Student: The target is a cyclic nucleotide-binding domain-containing protein from Alphaproteobacteria: MNTTLEMMEKIPFFSGFSHEEKKLLAVSDRSFVRFKDGEVIIQQGDFENSAVFIILTGSASVRKEEYHNHIIDYIETGSIVGEAAFLVNGRSRMASIIADGVVETFTLDRNTLEQFDCALQLKITRKLAEIIVERLDKMHGAMAALID

The starting binder is a nanobody: QVQLQESGGGLVQAGGSLRLSCAASGRTFSILAMGWFRQAPGKEREFVATINLISDRTYYTDSVKGRFTISRDNAKNTVYLQMNSLKPDDTAVYYCAALSQGGLSVFGPESYDYWGQGTQVTVSS

This is the structural model for those sequences.
Amino acid sequence: MNTTLEMMEKIPFFSGFSHEEKKLLAVSDRSFVRFKDGEVIIQQGDFENSAVFIILTGSASVRKEEYHNHIIDYIETGSIVGEAAFLVNGRSRMASIIADGVVETFTLDRNTLEQFDCALQLKITRKLAEIIVERLDKMHGAMAALID
Amino acid sequence: QVQLQESGGGLVQAGGSLRLSCAASGRTFSILAMGWFRQAPGKEREFVATINLISDRTYYTDSVKGRFTISRDNAKNTVYLQMNSLKPDDTAVYYCAALSQGGLSVFGPESYDYWGQGTQVTVSS
Repeated sequence: MNTTLEMMEKIPFFSGFSHEEKKLLAVSDRSFVRFKDGEVIIQQGDFENSAVFIILTGSASVRKEEYHNHIIDYIETGSIVGEAAFLVNGRSRMASIIADGVVETFTLDRNTLEQFDCALQLKITRKLAEIIVERLDKMHGAMAALID
Repeated sequence: QVQLQESGGGLVQAGGSLRLSCAASGRTFSILAMGWFRQAPGKEREFVATINLISDRTYYTDSVKGRFTISRDNAKNTVYLQMNSLKPDDTAVYYCAALSQGGLSVFGPESYDYWGQGTQVTVSS
């Protein structure tokens, strides 16, 4: 409990949550998942698991089958992954995310999200939407630079 | 909003050392990592080094490993790049950059939300 809450306090995603809200999140047993070195957090091509992950400790490698599953990038502590499939039905995972050392996550699927009260669900969903907007803005900036 | 200010650039002879600094101000709690990119004349901006501000995990491009060290000062929201054994090929404008929770790529400049104005590093033979 206290160690989990201490991890959350360091992560920017949770900075907009009240102390009471963080305590509610911290007691959700299913939302905190530990991965061993080399374990699969997200499998490319998966339609069944639509969970979103927030990396609380450690880092993970990004790999794609197109590149023979070589590491093409890293996901840092504090990053959010998997939000597209979590928010939009029918999306498959576009890359594999593999634990690089021990990784601890805050993890939600839609069923778990629905167990929180409506105010907390709304806050979590709004935070994820803000992240998607930031990512969209970066994509638009990159496209504008290429056109010019 | 986050503002980044670089300092410490200059002219140095090959084999010498420089220390770059980058001070962050504004809504700095949203930053996951800070690092350095560089751009030589006629070349694309390339990744140099980054440090995760939560875990202190560091990344370096291969050409600087063993010569450059990225570090930070928690009290001042400042990151440093210690550049040793400098070579003429290290000549470039060095940009401080910050990655927020919206960024997914450590190595790609498109993932970094905030940028400094750059500081010139020139290594003479």

Where do they meet?

Tutor: The site centres on a target strand and loop running from Asp73 to Thr77, together with helical patches around Pro12 and Arg135. The binder's CDR1 lies near Pro12, CDR2 covers Glu76 and Thr77 and reaches Asp100, and CDR3 spans the strand and the Arg135 helix. Numbering is sequential along each chain, with no antibody scheme. Every structure and binding verdict here comes from prediction rather than measurement.

Student: In terms of binding, is Ser30Pro/Arg57Leu/Tyr59Phe an improvement or a regression over the starting design?

Tutor: A predicted regression, so the start remains the working design. In CDR2, Arg57 hydrogen-bonds to target Ser59 and forms a salt bridge with Asp100, while binder Tyr59 hydrogen-bonds to target Glu76. Leucine and phenylalanine lack those polar groups. Ser30 in CDR1 only grazes target Pro12. The variant cannot be placed reliably, and no single substitution can be blamed.

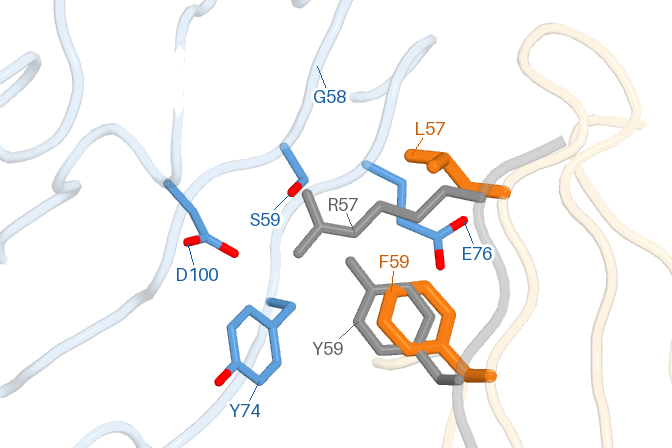
Tyr59Phe and Arg57Leu, with old side chains gray and new ones orange, near target Ser59, Tyr74, Glu76 and Asp100 in blue. The close-ups each come from a single predicted structure, whose polar contacts are dashed; the description keeps to bonds found in a majority of the models.

Student: Would Gln101Met be preferred over the working design for engaging the target?

Tutor: No; neither is predicted to bind better, and Gln101 stays. This CDR3 glutamine hydrogen-bonds to the backbone of target Phe13 and rests against Ile131. Methionine instead packs against Pro12 and Phe13, keeping the backbone bond to Arg135. The new nonpolar contact may offset the lost hydrogen bond.

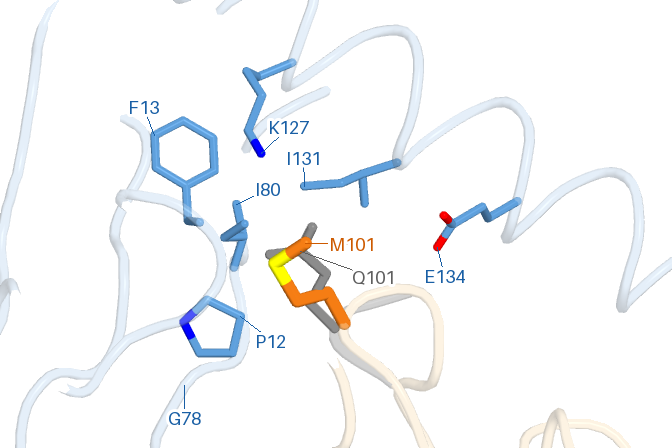
Gln101Met near target Pro12, Phe13 and Ile131.

Student: What happens to affinity when Leu32Tyr/Tyr59Met/Leu104Gln is introduced?

Tutor: Predicted affinity falls, and the variant is dropped. Originally, Leu32 in CDR1 touches target Pro12 and Gly78, binder Tyr59 lies against target Tyr74 and Glu76, and Leu104 in CDR3 leans on target Arg135. Changing size or polarity at all three could disturb that packing, but there is no dependable model of the new contacts.

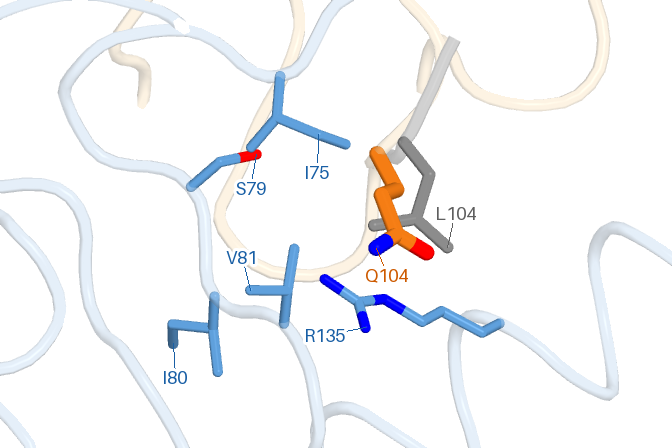
Leu104Gln near target Ile75, Val81 and Arg135.

Student: Is Ser105Tyr an improvement or a regression?

Tutor: A large predicted improvement, and it becomes the working design. Ser105 in CDR3 hydrogen-bonds to target Asp73. Tyrosine exchanges that bond for packing against Val62, Asp73 and Ile75, and neighbouring binder Val106 gains a backbone-to-backbone hydrogen bond with target Tyr74. This partly hydrophobic strand surface seems to suit more nonpolar bulk than serine offers.

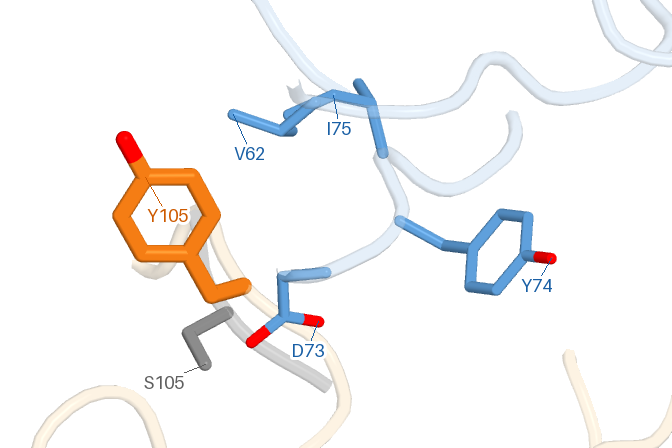
Ser105Tyr near target Val62, Asp73, Tyr74 and Ile75.

Student: Would Tyr105Val be preferred over this working design?

Tutor: No; predicted binding is about equal, so Tyr105 stays. Valine keeps the contact with target Asp73 but loses Val62 and Ile75, while the backbone of binder Gly108 gains a hydrogen bond to Asp73. The aromatic ring therefore appears dispensable. A compact nonpolar side chain may do as well, perhaps helped by that extra bond.

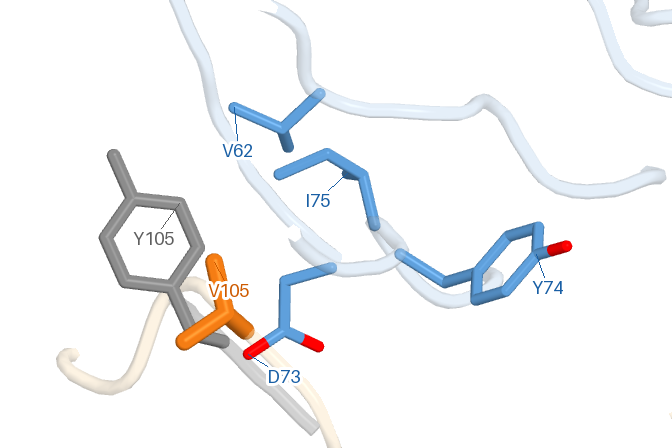
Tyr105Val near target Val62, Asp73 and Ile75.

Student: What happens to affinity with Ile54Met/Leu104Ile/Phe107Tyr?

Tutor: It falls sharply in the prediction, so none is kept. Ile54 in CDR2 touches target Lys10, Ile11 and Thr77, whereas methionine retains only Thr77. In CDR3, Ile104 keeps leucine's contacts with target Ile75 and Arg135, and binder Tyr107 adds target Ile72 to Asp73 and Tyr74. The lost CDR2 packing may matter, but these modest changes hardly explain so large a fall.

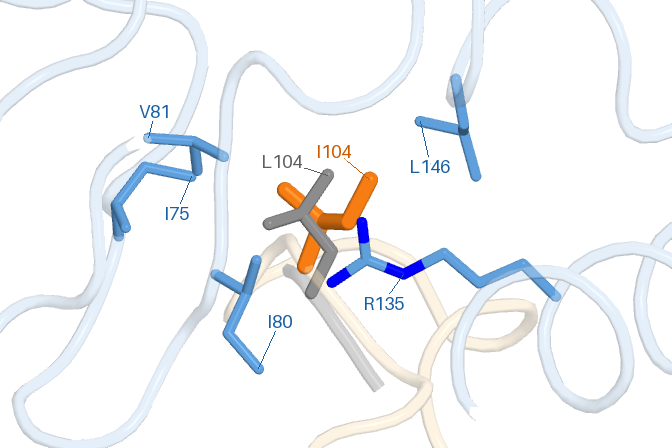
Leu104Ile near target Ile75, Val81 and Arg135.

Student: Is Leu32Asp/Tyr105Leu/Val106Ile a step forward or back for binding?

Tutor: A long step back in the prediction, and it is set aside. Aspartate puts a charge where binder Leu32 meets target Pro12 and Gly78. The other substitutions reshape the CDR3 segment lying along target Asp73 to Glu76. Any of them could be costly, and the variant has no trustworthy placement to inspect.

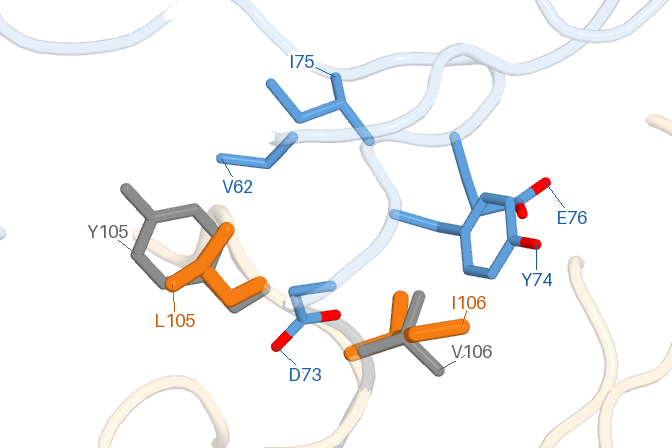
Tyr105Leu and Val106Ile near target Val62 and Asp73 through Glu76.

Student: Would Val106Pro be preferred for engaging the target?

Tutor: No, the working design is predicted to bind far better. The backbone of binder Val106 hydrogen-bonds to target Asp73 and Tyr74. Proline has no amide hydrogen to donate, and both bonds vanish, leaving only contact with Glu76. Binder Tyr59, Leu104 and Tyr105 also lose their packing against target Tyr74, Ile75 and Val62, respectively. That suggests the backbone pairing helps position the surrounding side chains.

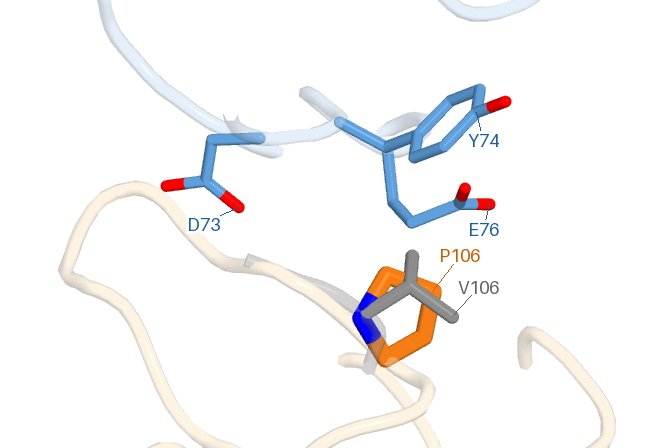
Val106Pro near target Asp73, Tyr74 and Glu76.

Student: What does Leu32Asn do to affinity?

Tutor: Predicted affinity holds steady, and Leu32 is retained. Asparagine loses contact with target Pro12 but still touches Gly78 and hydrogen-bonds to its backbone. Binder Gln101 also loses contact with Pro12. A neutral polar group seems acceptable at this CDR1 position when it finds a partner.

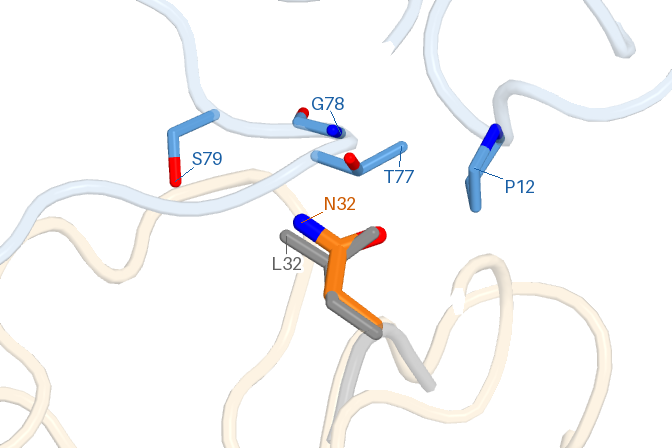
Leu32Asn near target Pro12 and Gly78.

Student: Is Ser55Asn/Leu104Asp/Tyr105Asn an improvement or a regression?

Tutor: A large predicted regression, so the working design stands. Ser55 in CDR2 only brushes target Thr77, but binder Leu104 and Tyr105 both cover target Ile75. Making both polar plausibly spoils that hydrophobic contact, even with target Arg135 nearby for aspartate. This remains an inference, since the bound arrangement is uncertain and the substitutions come together.

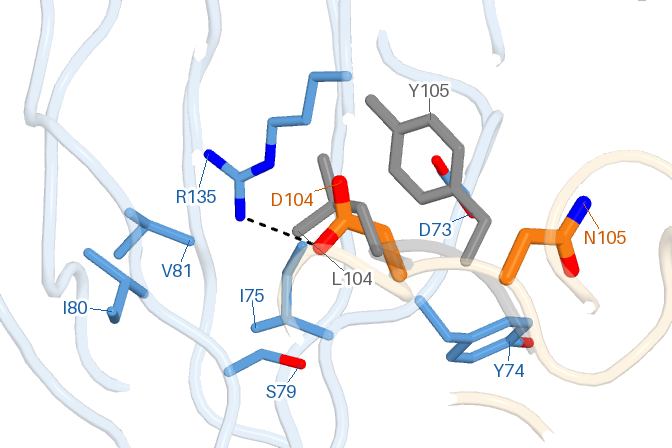
Leu104Asp and Tyr105Asn near target Asp73, Ile75, Val81 and Arg135.

Student: Would Phe29Ser be preferred over the working design?

Tutor: Yes, it is predicted to bind better, and it joins Tyr105 in the working design. Phe29 in CDR1 merely skims target Pro12 and Ser15, and serine only skims Pro12. Elsewhere, binder Ser55 gains a hydrogen bond to target Glu76, and binder Arg57 moves its salt bridge from target Asp100 to Glu76. The local contacts do not explain the gain, though the CDR2 rearrangement may contribute.

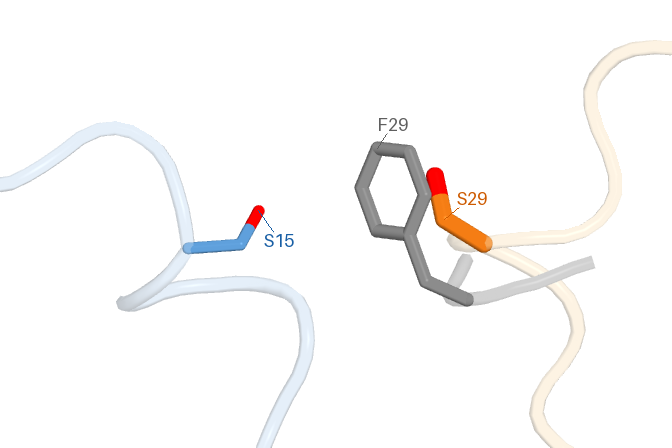
Phe29Ser near target Ser15.

Student: What happens to affinity when Gly102Phe is introduced?

Tutor: Computed affinity falls, so this variant is not adopted. Gly102 in CDR3 makes backbone hydrogen bonds to target Glu134, Arg135 and Lys138. Phenylalanine keeps only the Arg135 bond while lying against Glu130, Ile131 and Glu134. CDR2 also shifts, losing contacts with target Glu76 and regaining Asp100. In this setting, the added packing apparently fails to repay the losses.

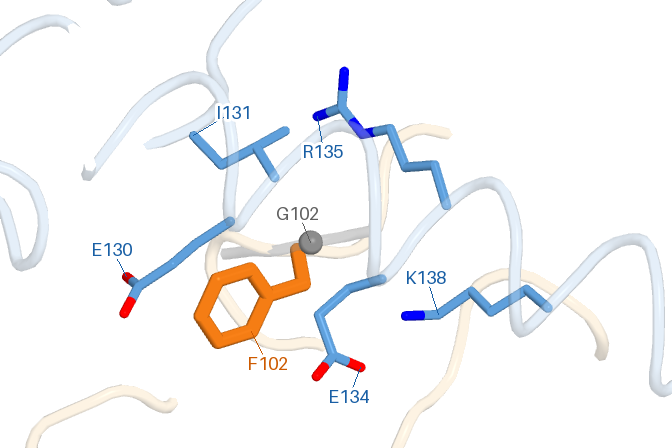
Gly102Phe near target Glu130, Ile131, Glu134, Arg135 and Lys138.

Student: Does Ala33Asp improve or worsen binding?

Tutor: It greatly worsens predicted binding, leaving the working design unchanged. Ala33 in CDR1 has no consistent target contact, while aspartate just reaches target Glu76. Binder Ser55 loses its hydrogen bond to that glutamate, and binder Arg57 stops packing against it and pairs with target Asp100. Repulsion between the neighbouring carboxylates may unsettle this particular arrangement.

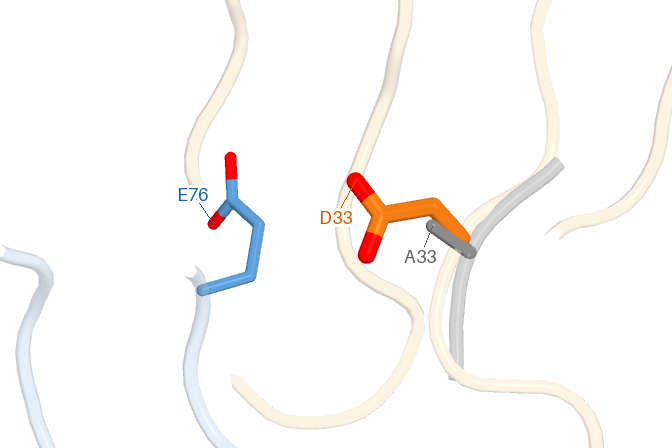
Ala33Asp near target Glu76.

Student: Would Gln101Leu/Leu104Ile/Tyr105Ser be preferred?

Tutor: No, the working design is expected to bind far better. Within CDR3, Leu101 trades a hydrogen bond to target Phe13 for packing against Pro12, Phe13 and Ile131. Binder Ile104 loses target Ile75 and Val81, and binder Ser105 only hydrogen-bonds to target Asp73. Uncovering the hydrophobic patch fits the earlier serine-to-tyrosine result, although all three substitutions may contribute.

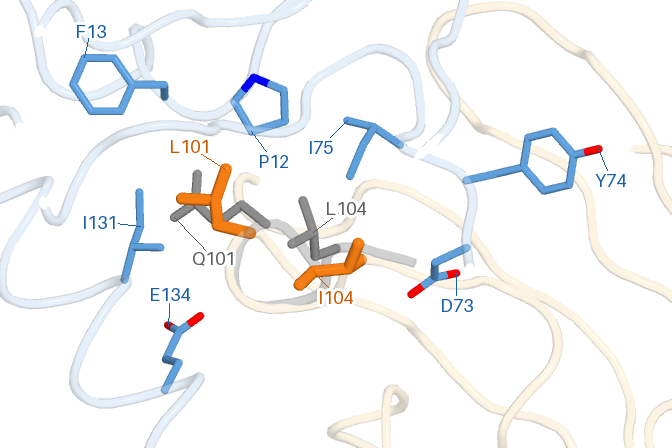
Gln101Leu and Leu104Ile near target Pro12, Phe13, Ile75 and Ile131.

Student: How does affinity respond to Asn52Tyr/Ile54Leu/Val106Tyr?

Tutor: Modelled affinity drops steeply, and the variant is discarded. Asn52 in CDR2 touches target Glu76 and hydrogen-bonds to the Thr77 backbone, with binder Ile54 alongside. Binder Val106 also touches Glu76. Two bulky tyrosines might crowd this target loop, but no reliable complex emerges to confirm that.

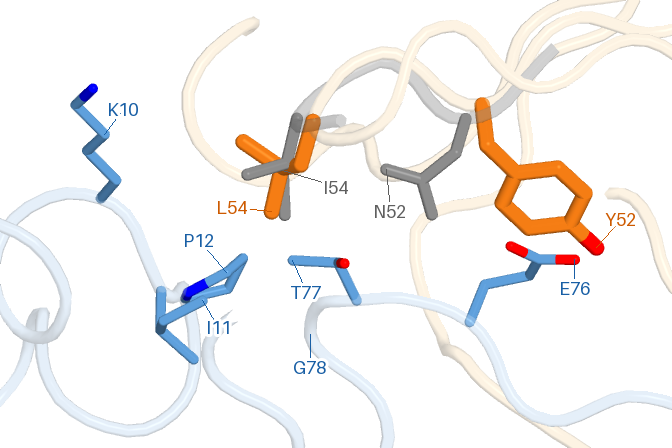
Ile54Leu and Asn52Tyr near target Lys10, Ile11, Glu76 and Thr77.

Student: Is Ala33Asp/Gly102Phe/Gly108Ser an improvement or a regression?

Tutor: A predicted improvement, and all three are carried forward. Binder Asp33 again grazes target Glu76, and binder Phe102 again lies against target Glu130, Ile131 and Glu134. In CDR3, Ser108 hydrogen-bonds to target Asp73 through its side chain, where glycine uses its backbone. The first two substitutions each hurt alone, so their effects seem to depend on context. Ser108 may compensate, but no variant isolates it, and the contacts do not explain the reversal.

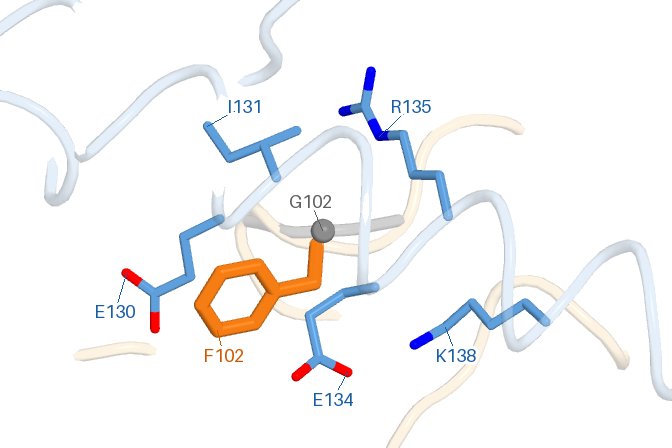
Gly102Phe beside target Glu130, Ile131, Glu134 and Arg135.

Student: Which design comes out best overall?

Tutor: Phe29Ser/Ala33Asp/Gly102Phe/Ser105Tyr/Gly108Ser, which has a confidently modelled interface and is predicted to bind far better than the start. Its sequence is: QVQLQESGGGLVQAGGSLRLSCAASGRTSSILDMGWFRQAPGKEREFVATINLISDRTYYTDSVKGRFTISRDNAKNTVYLQMNSLKPDDTAVYYCAALSQFGLYVFSPESYDYWGQGTQVTVSS

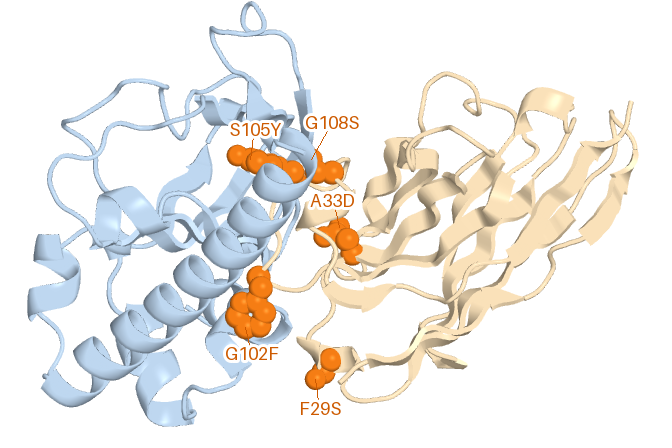
The final complex, with the target pale blue, the binder pale orange and side chains that differ from the start as orange spheres.

Student: What does this target want from a binder?

Tutor: The predictions favor a CDR3 that pairs its backbone with target Asp73 and Tyr74 and covers Val62, Ile75 and Val81. On the binder, that means leucine at 104, tyrosine or valine rather than serine at 105, and a residue with a free backbone amide, such as valine, at 106. Phe107 and Ser108 extend the strand contact, while binder Asp113 pairs with target Lys138.

In CDR2, the favored designs keep Asn52 and Tyr59 for hydrogen bonds, Ile54 for packing and Arg57 for a salt bridge, though these are only ever changed in combinations. Binder position 32 accepts leucine or asparagine, 101 accepts glutamine or methionine, and 29 does better with serine than phenylalanine.

The predictions argue against proline at 106 and, less certainly, against making both 104 and 105 small and polar or crowding target Glu76 with new aromatic rings. Binder Asp33 and Phe102 are disfavored singly, and are favored here only together with Ser108.